# Designing a minibinder against a MarR family regulator

The target was a MarR family transcriptional regulator from Bacillaceae.

Target sequence: MKIELGITYPQYLVLLVLWEKEKISVKGLGEELYLDSGTLTPVLKRLEERGLIIRERSKEDERSVIITLTTEGNEFKEKVTLIPNAVFDKTGCNEEEIQSYNKSIRNLLNMLTSEQ

Starting binder sequence: HRIRRIDEEIIEALKPLLYPMKDPLSRLYEENGGNYVEAFFHFLAALIGYGDFSAKEVIFLFDAFKKIAEALEQ

A model of the two together, with the target as the first chain:
């Protein structure tokens, strides 16, 4: 991720939420990511320094901080499509191996989320 | 969408996933500053991006693997 995008995986997860919601409080973001605000604050600061997000206090509740995407933050989504090819080229994985790993991840996801 | 408790069944299900990844992960190890956890999440992001996973599923998977890694560090 750092090589392809110049971001860490926590920064990537923050962007994933914002690409769907466009706007969220720091508290709401922590709930989506299973992280507390102390862990999130350094991640958000670095994203803001890169010009990908803006942090502003809510006009309705000054104790609430609202996170929004910038134009660059929205456009950054296109760069995420570079991760698979770059990684697979470095690791030497062929398509059959990639599909097998992907199927295994899908099965694990189903097991972790299913009680049926 | 709750994460199940980590138990022997989940760990045994993970072994077939992780064992074949050993060589790919070793190659990513250097790229991620000598950190296997970062190498693993780097590879996981690539696999997820190749597949047809929703953002919610991606976040869930990263959280699940983070908790597993934390449990194993003890």
């Amino acid at each position: 991720m750092k090589i392809e995008l110049g971001i860490t995986y926590p920064q990537y997860l923050v962007l994933l939420v914002l690409w769907e919601k466009e706007k969220i409080s720091v508290k709401g973001l922590g709930e989506e990511l299973y992280l507390d605000s102390g862990t999130l604050t350094p991640v958000l600061k670095r994203l803001e320094e890169r010009g990908l997000i803006i942090r502003e206090r809510s006009k309705e509740d000054e104790r609430s901080v609202i996170i929004t995407l910038t134009t660059e933050g929205n456009e950054f989504k296109e760069k995420v499509t570079l991760i698979p090819n770059a990684v697979f080229d470095k690791t030497g994985c062929n398509e059959e191996e990639i599909q097998s790993y992907n199927k295994s991840i899908r099965n694990l996801l189903n097991m972790l989320t299913s009680e049926q | 969408h709750r994460i199940r408790r980590i138990d022997e069944e989940i760990i045994e299900a993970l072994k077939p996933l992780l064992y074949p990844m050993k060589d790919p992960l070793s190659r990513l190890y250097e790229e991620n500053g000598g950190n296997y956890v970062e190498a693993f999440f780097h590879f996981l992001a690539a696999l997820i991006g190749y597949g047809d996973f929703s953002a919610k599923e991606v976040i869930f998977l990263f959280d699940a693997f983070k908790k597993i890694a934390e449990a194993l560090e003890q």

All structures and binding changes described here were predicted by computation, and none was measured.

## Round 1

F41I + L47R + F53S + D63I made a much poorer predicted binder than the starting design, which remained the working design. No reliable pose emerged. Binder L47 had packed against target F88, Y101 and I105, and binder F53 against target I105, R106 and L109. Putting a charge and a small polar group on this largely hydrophobic surface was a plausible cause.

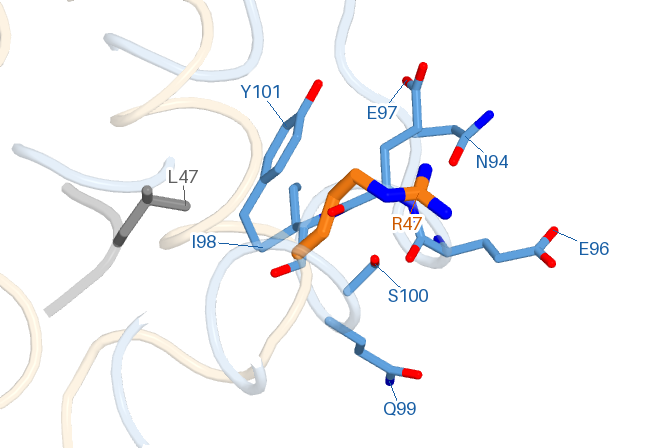
L47R near target I98 and Y101, with the variant laid onto the earlier pose; the old side chain is gray, the new one orange and target residues blue. Only one of the repeated predictions is pictured each time, with dashes for its possible hydrogen bonds; the text follows the consensus of the predictions, so the two can differ.

## Round 2

With F41M + D63H, predicted binding was essentially unchanged, and neither substitution was kept. Methionine rested on target Y9 as phenylalanine had, while histidine only grazed target Y34, against which aspartate had packed. Both binder positions seemed to allow some variation.

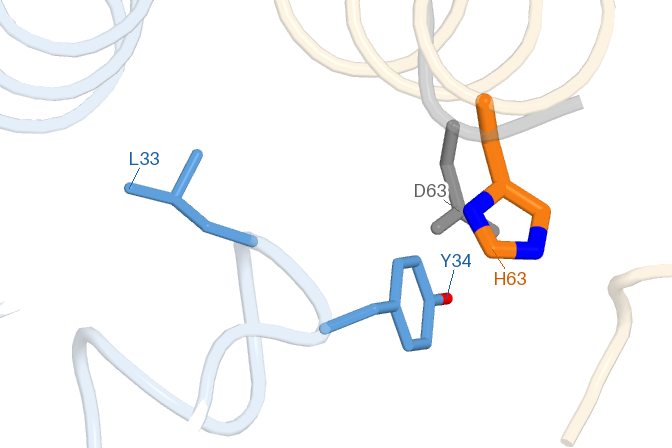
D63H beside target L33 and Y34.

## Round 3

A55K + E57M, both in helix 3, gave a far poorer predicted binder that could not be placed with confidence. Binder A55 had touched target E20, and binder E57 had formed a salt bridge with target R106. Methionine cannot make that bridge, and lysine may have been too long despite complementing the glutamate's charge.

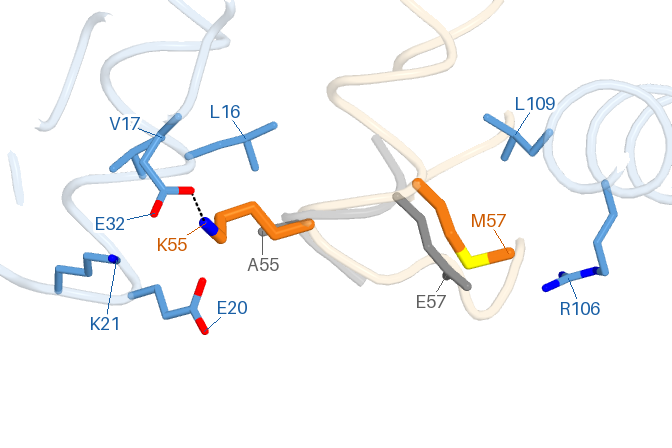
A55K + E57M with target E20, R106 and L109.

## Round 4

The variant P20L + I59Y + L61M + K66W was a much poorer predicted binder, with an uncertain pose. Binder P20 had packed on target Y101, binder I59 on target L33 and Y34, and binder L61 on target I105 and L109. Binder K66 had no stable partner. Reshaping several packing surfaces at once may have spoiled the fit.

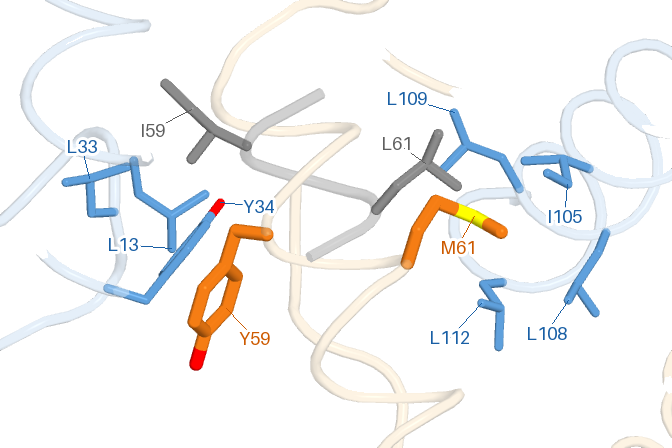
I59Y + L61M among target L33, Y34, I105 and L109.

## Round 5

L47F + D63N produced a poorer predicted binder. Phenylalanine kept leucine's hydrophobic partners and reached target I98, but the backbone hydrogen bond to target N102 disappeared. Asparagine lost touch with target Y34, and binder F43 with target V87. The larger ring may have nudged helix 2, although its effect was not tested alone.

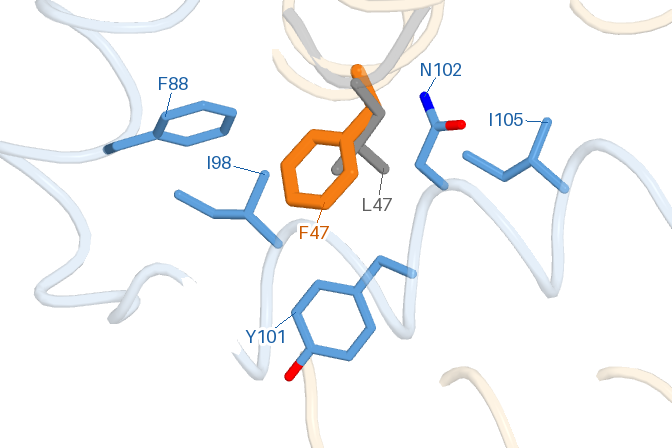
L47F among target F88, I98, Y101, N102 and I105.

## Round 6

A far poorer predicted binder came from R27Q + F43V + Y50F + I59M, and its placement was unresolved. Binder F43 had covered target V87, F88, T91, C93 and Y101, a patch probably too broad for valine. Y50F also removed the hydroxyl suited to hydrogen bonding with target E95, and R27Q changed a residue bonded to the backbone of target T91.

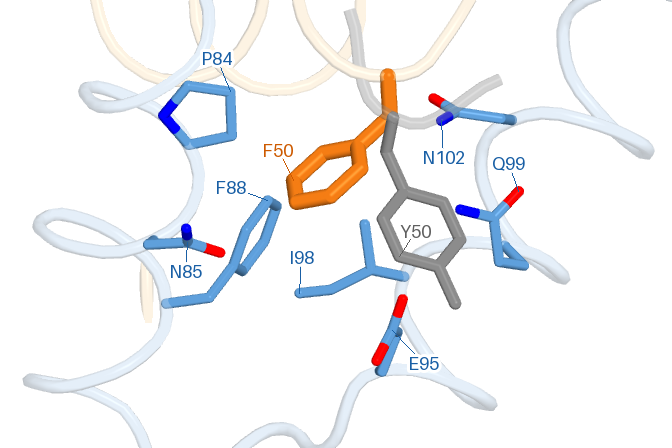
Y50F near target F88, E95 and I98.

## Round 7

A46Q alone made a much poorer predicted binder, leaving no trustworthy pose. Binder A46, in helix 2, had nestled against target I83, V87 and F88. Glutamine is longer and polar, so the likely explanation was a tight hydrophobic site with little room beyond a methyl group.

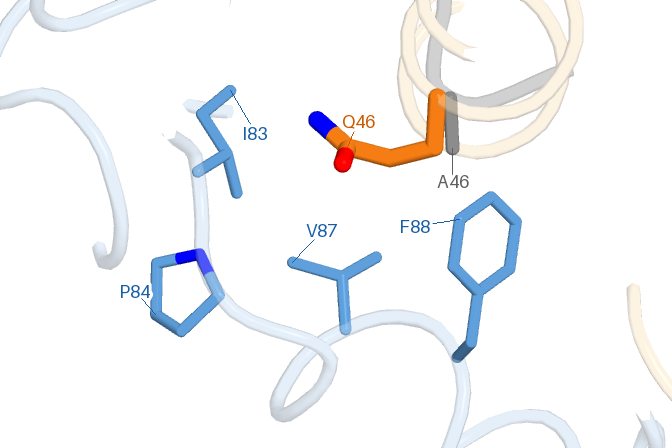
A46Q beside target I83, P84, V87 and F88.

## Round 8

A55S gave a better predicted binder and became the working design. Serine preserved alanine's packing against target E20 and added a hydrogen bond to it. Elsewhere, binder I10 gained contact with target M111. The hydroxyl probably helped by giving the target carboxylate a partner while adding little bulk.

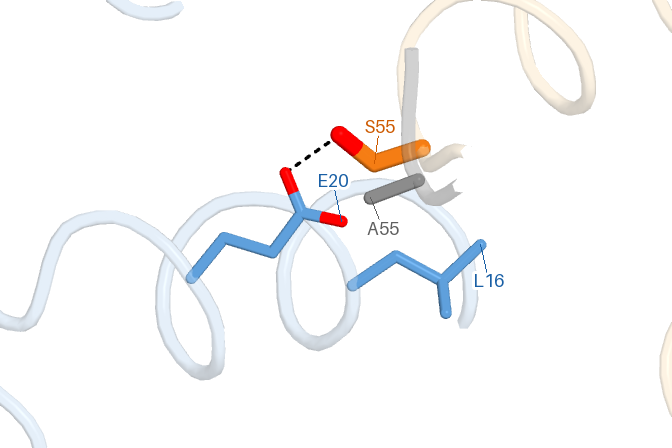
A55S with target L16 and E20.

## Round 9

Adding P24H + R27K in helix 1 yielded a better predicted binder, and both were carried forward. Histidine retained proline's packing on target T91 and C93, reached target Y101, and hydrogen bonded to target E97 and Y101. Lysine packed on target T91 as arginine had and bonded to its backbone. A ring able to both pack and hydrogen bond plausibly suited this mixed surface, but the credit belonged to the pair.

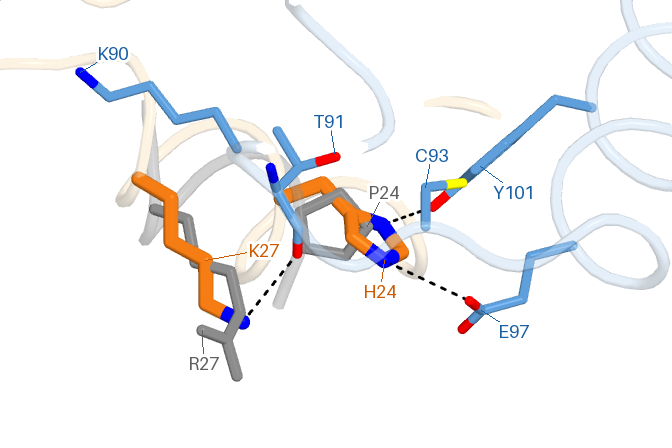
P24H + R27K near target T91, C93, E97 and Y101.

## Round 10

R2L + L44F was a poorer predicted binder than the working design. Binder position 2, in a loop, traded target Y34 for target L112, and phenylalanine packed on target I105, which leucine had only brushed. However, binder L28 lost target V87 and binder F62 lost target Y12. Local gains may have cost packing elsewhere.

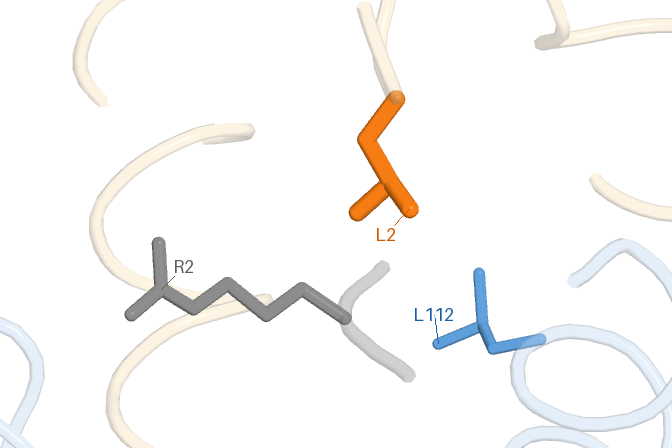
R2L near target L112, with the old binder laid onto the new pose.

## Round 11

I59R + D63L resulted in a poorer predicted binder. Arginine left isoleucine's partners, target L33 and Y34, to pack on target V17 and form salt bridges with target E20 and E32. Leucine kept aspartate's contact with target Y34 and added target L33. Charged groups must shed water to pair, so the bridges may not have repaid the loss of isoleucine.

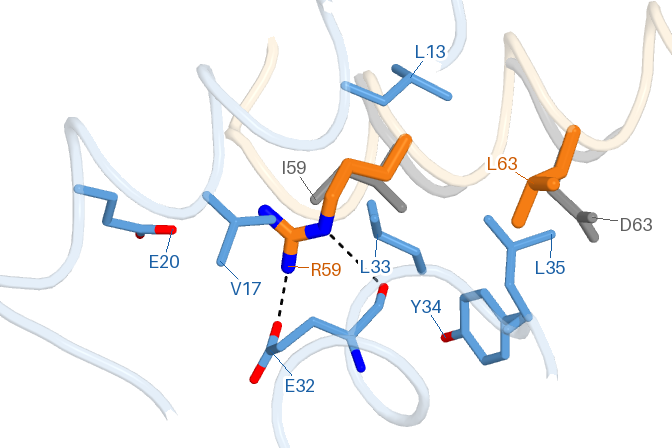
I59R + D63L among target V17, E20, E32, L33 and Y34.

## Round 12

With I10V + H42Y + L47K + F53E, the design became a far poorer predicted binder and had no dependable pose. Binder H42 had hydrogen bonded to target E4 and the backbone of target M1, an arrangement tyrosine might not reproduce. Binder positions 47 and 53 had both packed on target I105 and, as in round 1, lost their hydrophobic character.

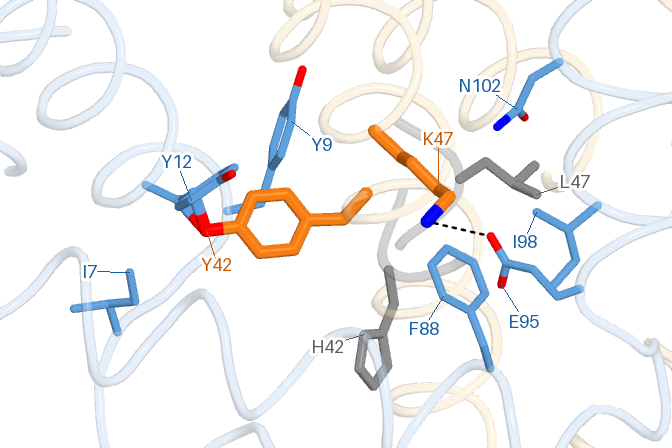
H42Y + L47K with target Y9, Y12, F88 and I98.

## Round 13

R2K + L44F + A45S + D52P made a much poorer predicted binder. Binder position 2 lost target Y34, phenylalanine again packed on target I105, and proline preserved the backbone hydrogen bond to target R106. Serine no longer brushed target I83, and neighboring binder A46 lost that residue too. These modest changes did not readily explain so large a drop.

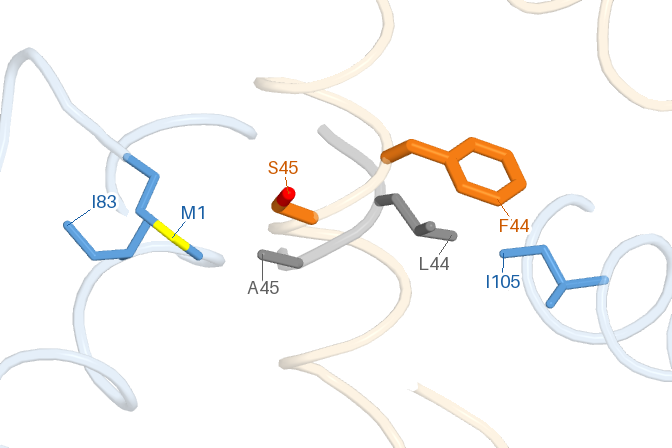
L44F + A45S near target M1, I83 and I105.

## Round 14

The combination K27E + L28Y + F43Y + F65L was a far poorer predicted binder. Glutamate exchanged contact with target T91 for a salt bridge to target K90, and binder Y28 only skimmed the surface. Binder Y43 kept target V87 and F88 but lost T91, C93 and Y101, while binder L65 still met target L108. Binder P20 and M21 also lost their backbone hydrogen bonds to target Y101, suggesting that helix 1 had loosened.

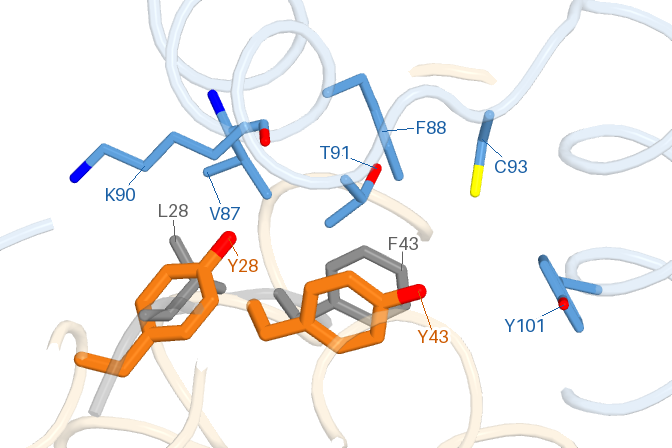
L28Y + F43Y among target V87, F88, T91 and Y101.

## Round 15

F43W + A46I led to a much poorer predicted binder with no convincing pose. The original residues sat a turn apart on helix 2 and shared target V87 and F88. Both replacements were hydrophobic but larger, so crowding was a reasonable inference, consistent with round 7.

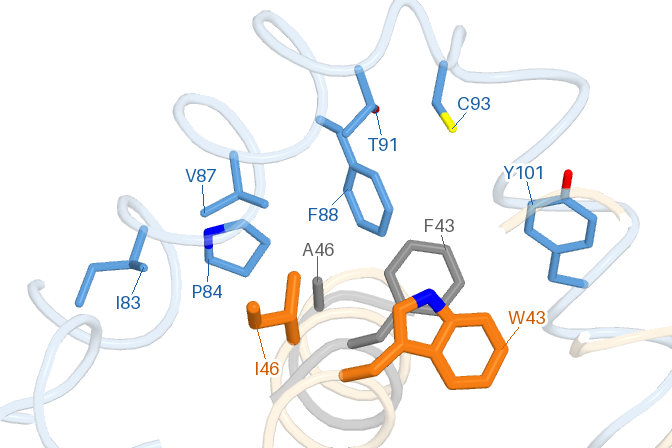
F43W + A46I beside target I83, V87, F88 and Y101.

## Round 16

R2P + F41M + F53Y + F62M gave a far poorer predicted binder. Tyrosine kept phenylalanine's packing and added hydrogen bonds to target N102, and binder M41 stayed on target Y9. However, binder position 2 lost target Y34, binder position 62 lost target Y12, and binder K27 lost its hydrogen bond to target T91. The new bonds apparently did not offset the other changes.

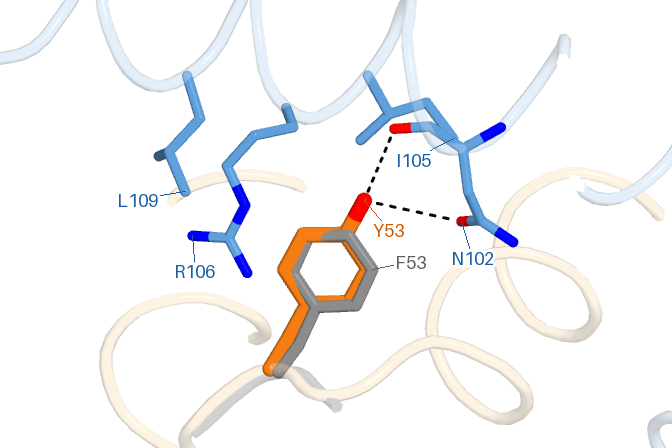
F53Y with target N102, I105, R106 and L109.

## Round 17

D7S + E9R + L17I + N32E made a better predicted binder, and all four entered the working design. Isoleucine kept leucine's contacts with target S104 and I105 and added target L108. Arginine packed on target M111, which glutamate had scarcely reached. Binder S7 had no steady partner, and binder E32 only grazed target M1 and K2. Closer packing along helix 1 may have helped, though no substitution was isolated.

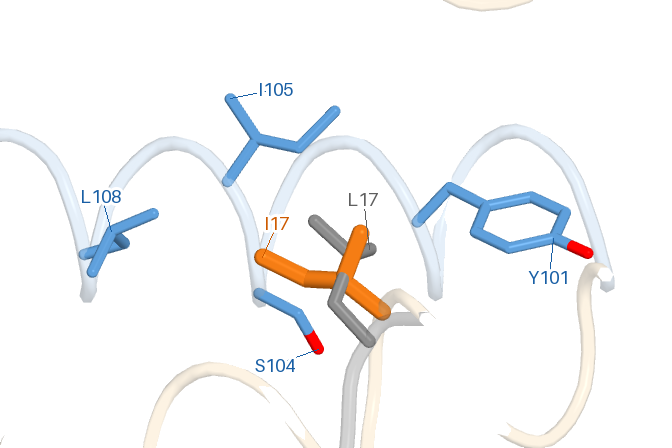
L17I near target S104, I105 and L108.

## Round 18

A much poorer predicted binder followed from I17M + F41H + E57R + D63E, and its pose was unreliable. E57R replaced the salt-bridge partner of target R106 with a like charge, which probably repelled it. I17M also changed the side chain lying against target S104, I105 and L108, so the cause could not be pinned to one position.

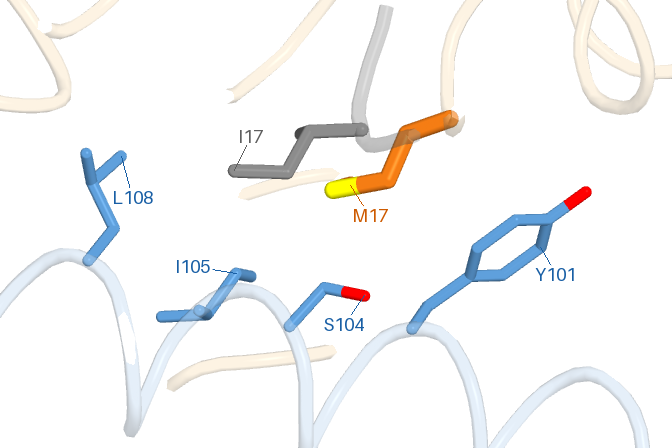
I17M beside target S104, I105 and L108.

## What the predictions favor

The best design came from round 17 and was a far better predicted binder than the start, with a confidently modelled interface. It carried D7S + E9R + L17I + P24H + R27K + N32E + A55S.

Final binder sequence: HRIRRISERIIEALKPILYPMKDHLSKLYEEEGGNYVEAFFHFLAALIGYGDFSSKEVIFLFDAFKKIAEALEQ

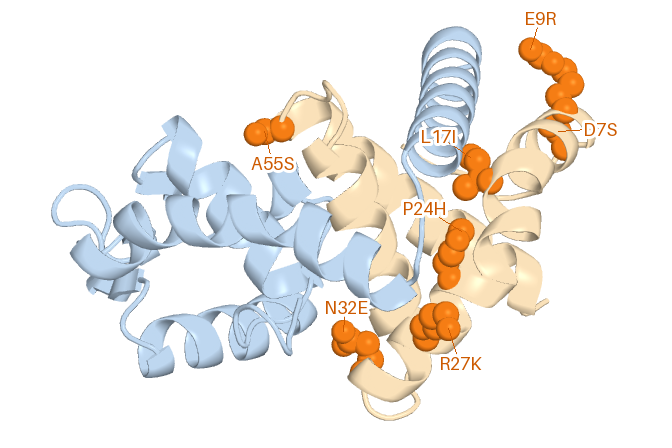
The final complex, with the target pale blue, the binder pale orange and side chains that differ from the start as orange spheres.

The predictions favored a closely fitted hydrophobic center. On binder helix 2, that meant phenylalanine at 43, a small alanine at 46 and leucine at 47, together covering target V87, F88 and Y101. Binder I17, F53, F60, L61 and F65 extended the nonpolar packing along target I105, L108, L109 and L112, while binder I59 lay against target L33 and Y34.

Around that center, the favored design matched polar groups to their partners: binder S55 to target E20, binder H24 to target Y101, binder H42 to target E4, binder Y50 to target E95, and the acidic binder E57 to target R106.

The predictions argued against extra bulk at binder positions 43 and 46, a much smaller residue at 43, charge at 47 or 53, and removing the acid at 57. New salt bridges or hydrogen bonds were no assurance of a gain when existing packing was lost. Only A46Q and A55S were tested alone, so the other preferences remained inferences from combined substitutions and modelled contacts.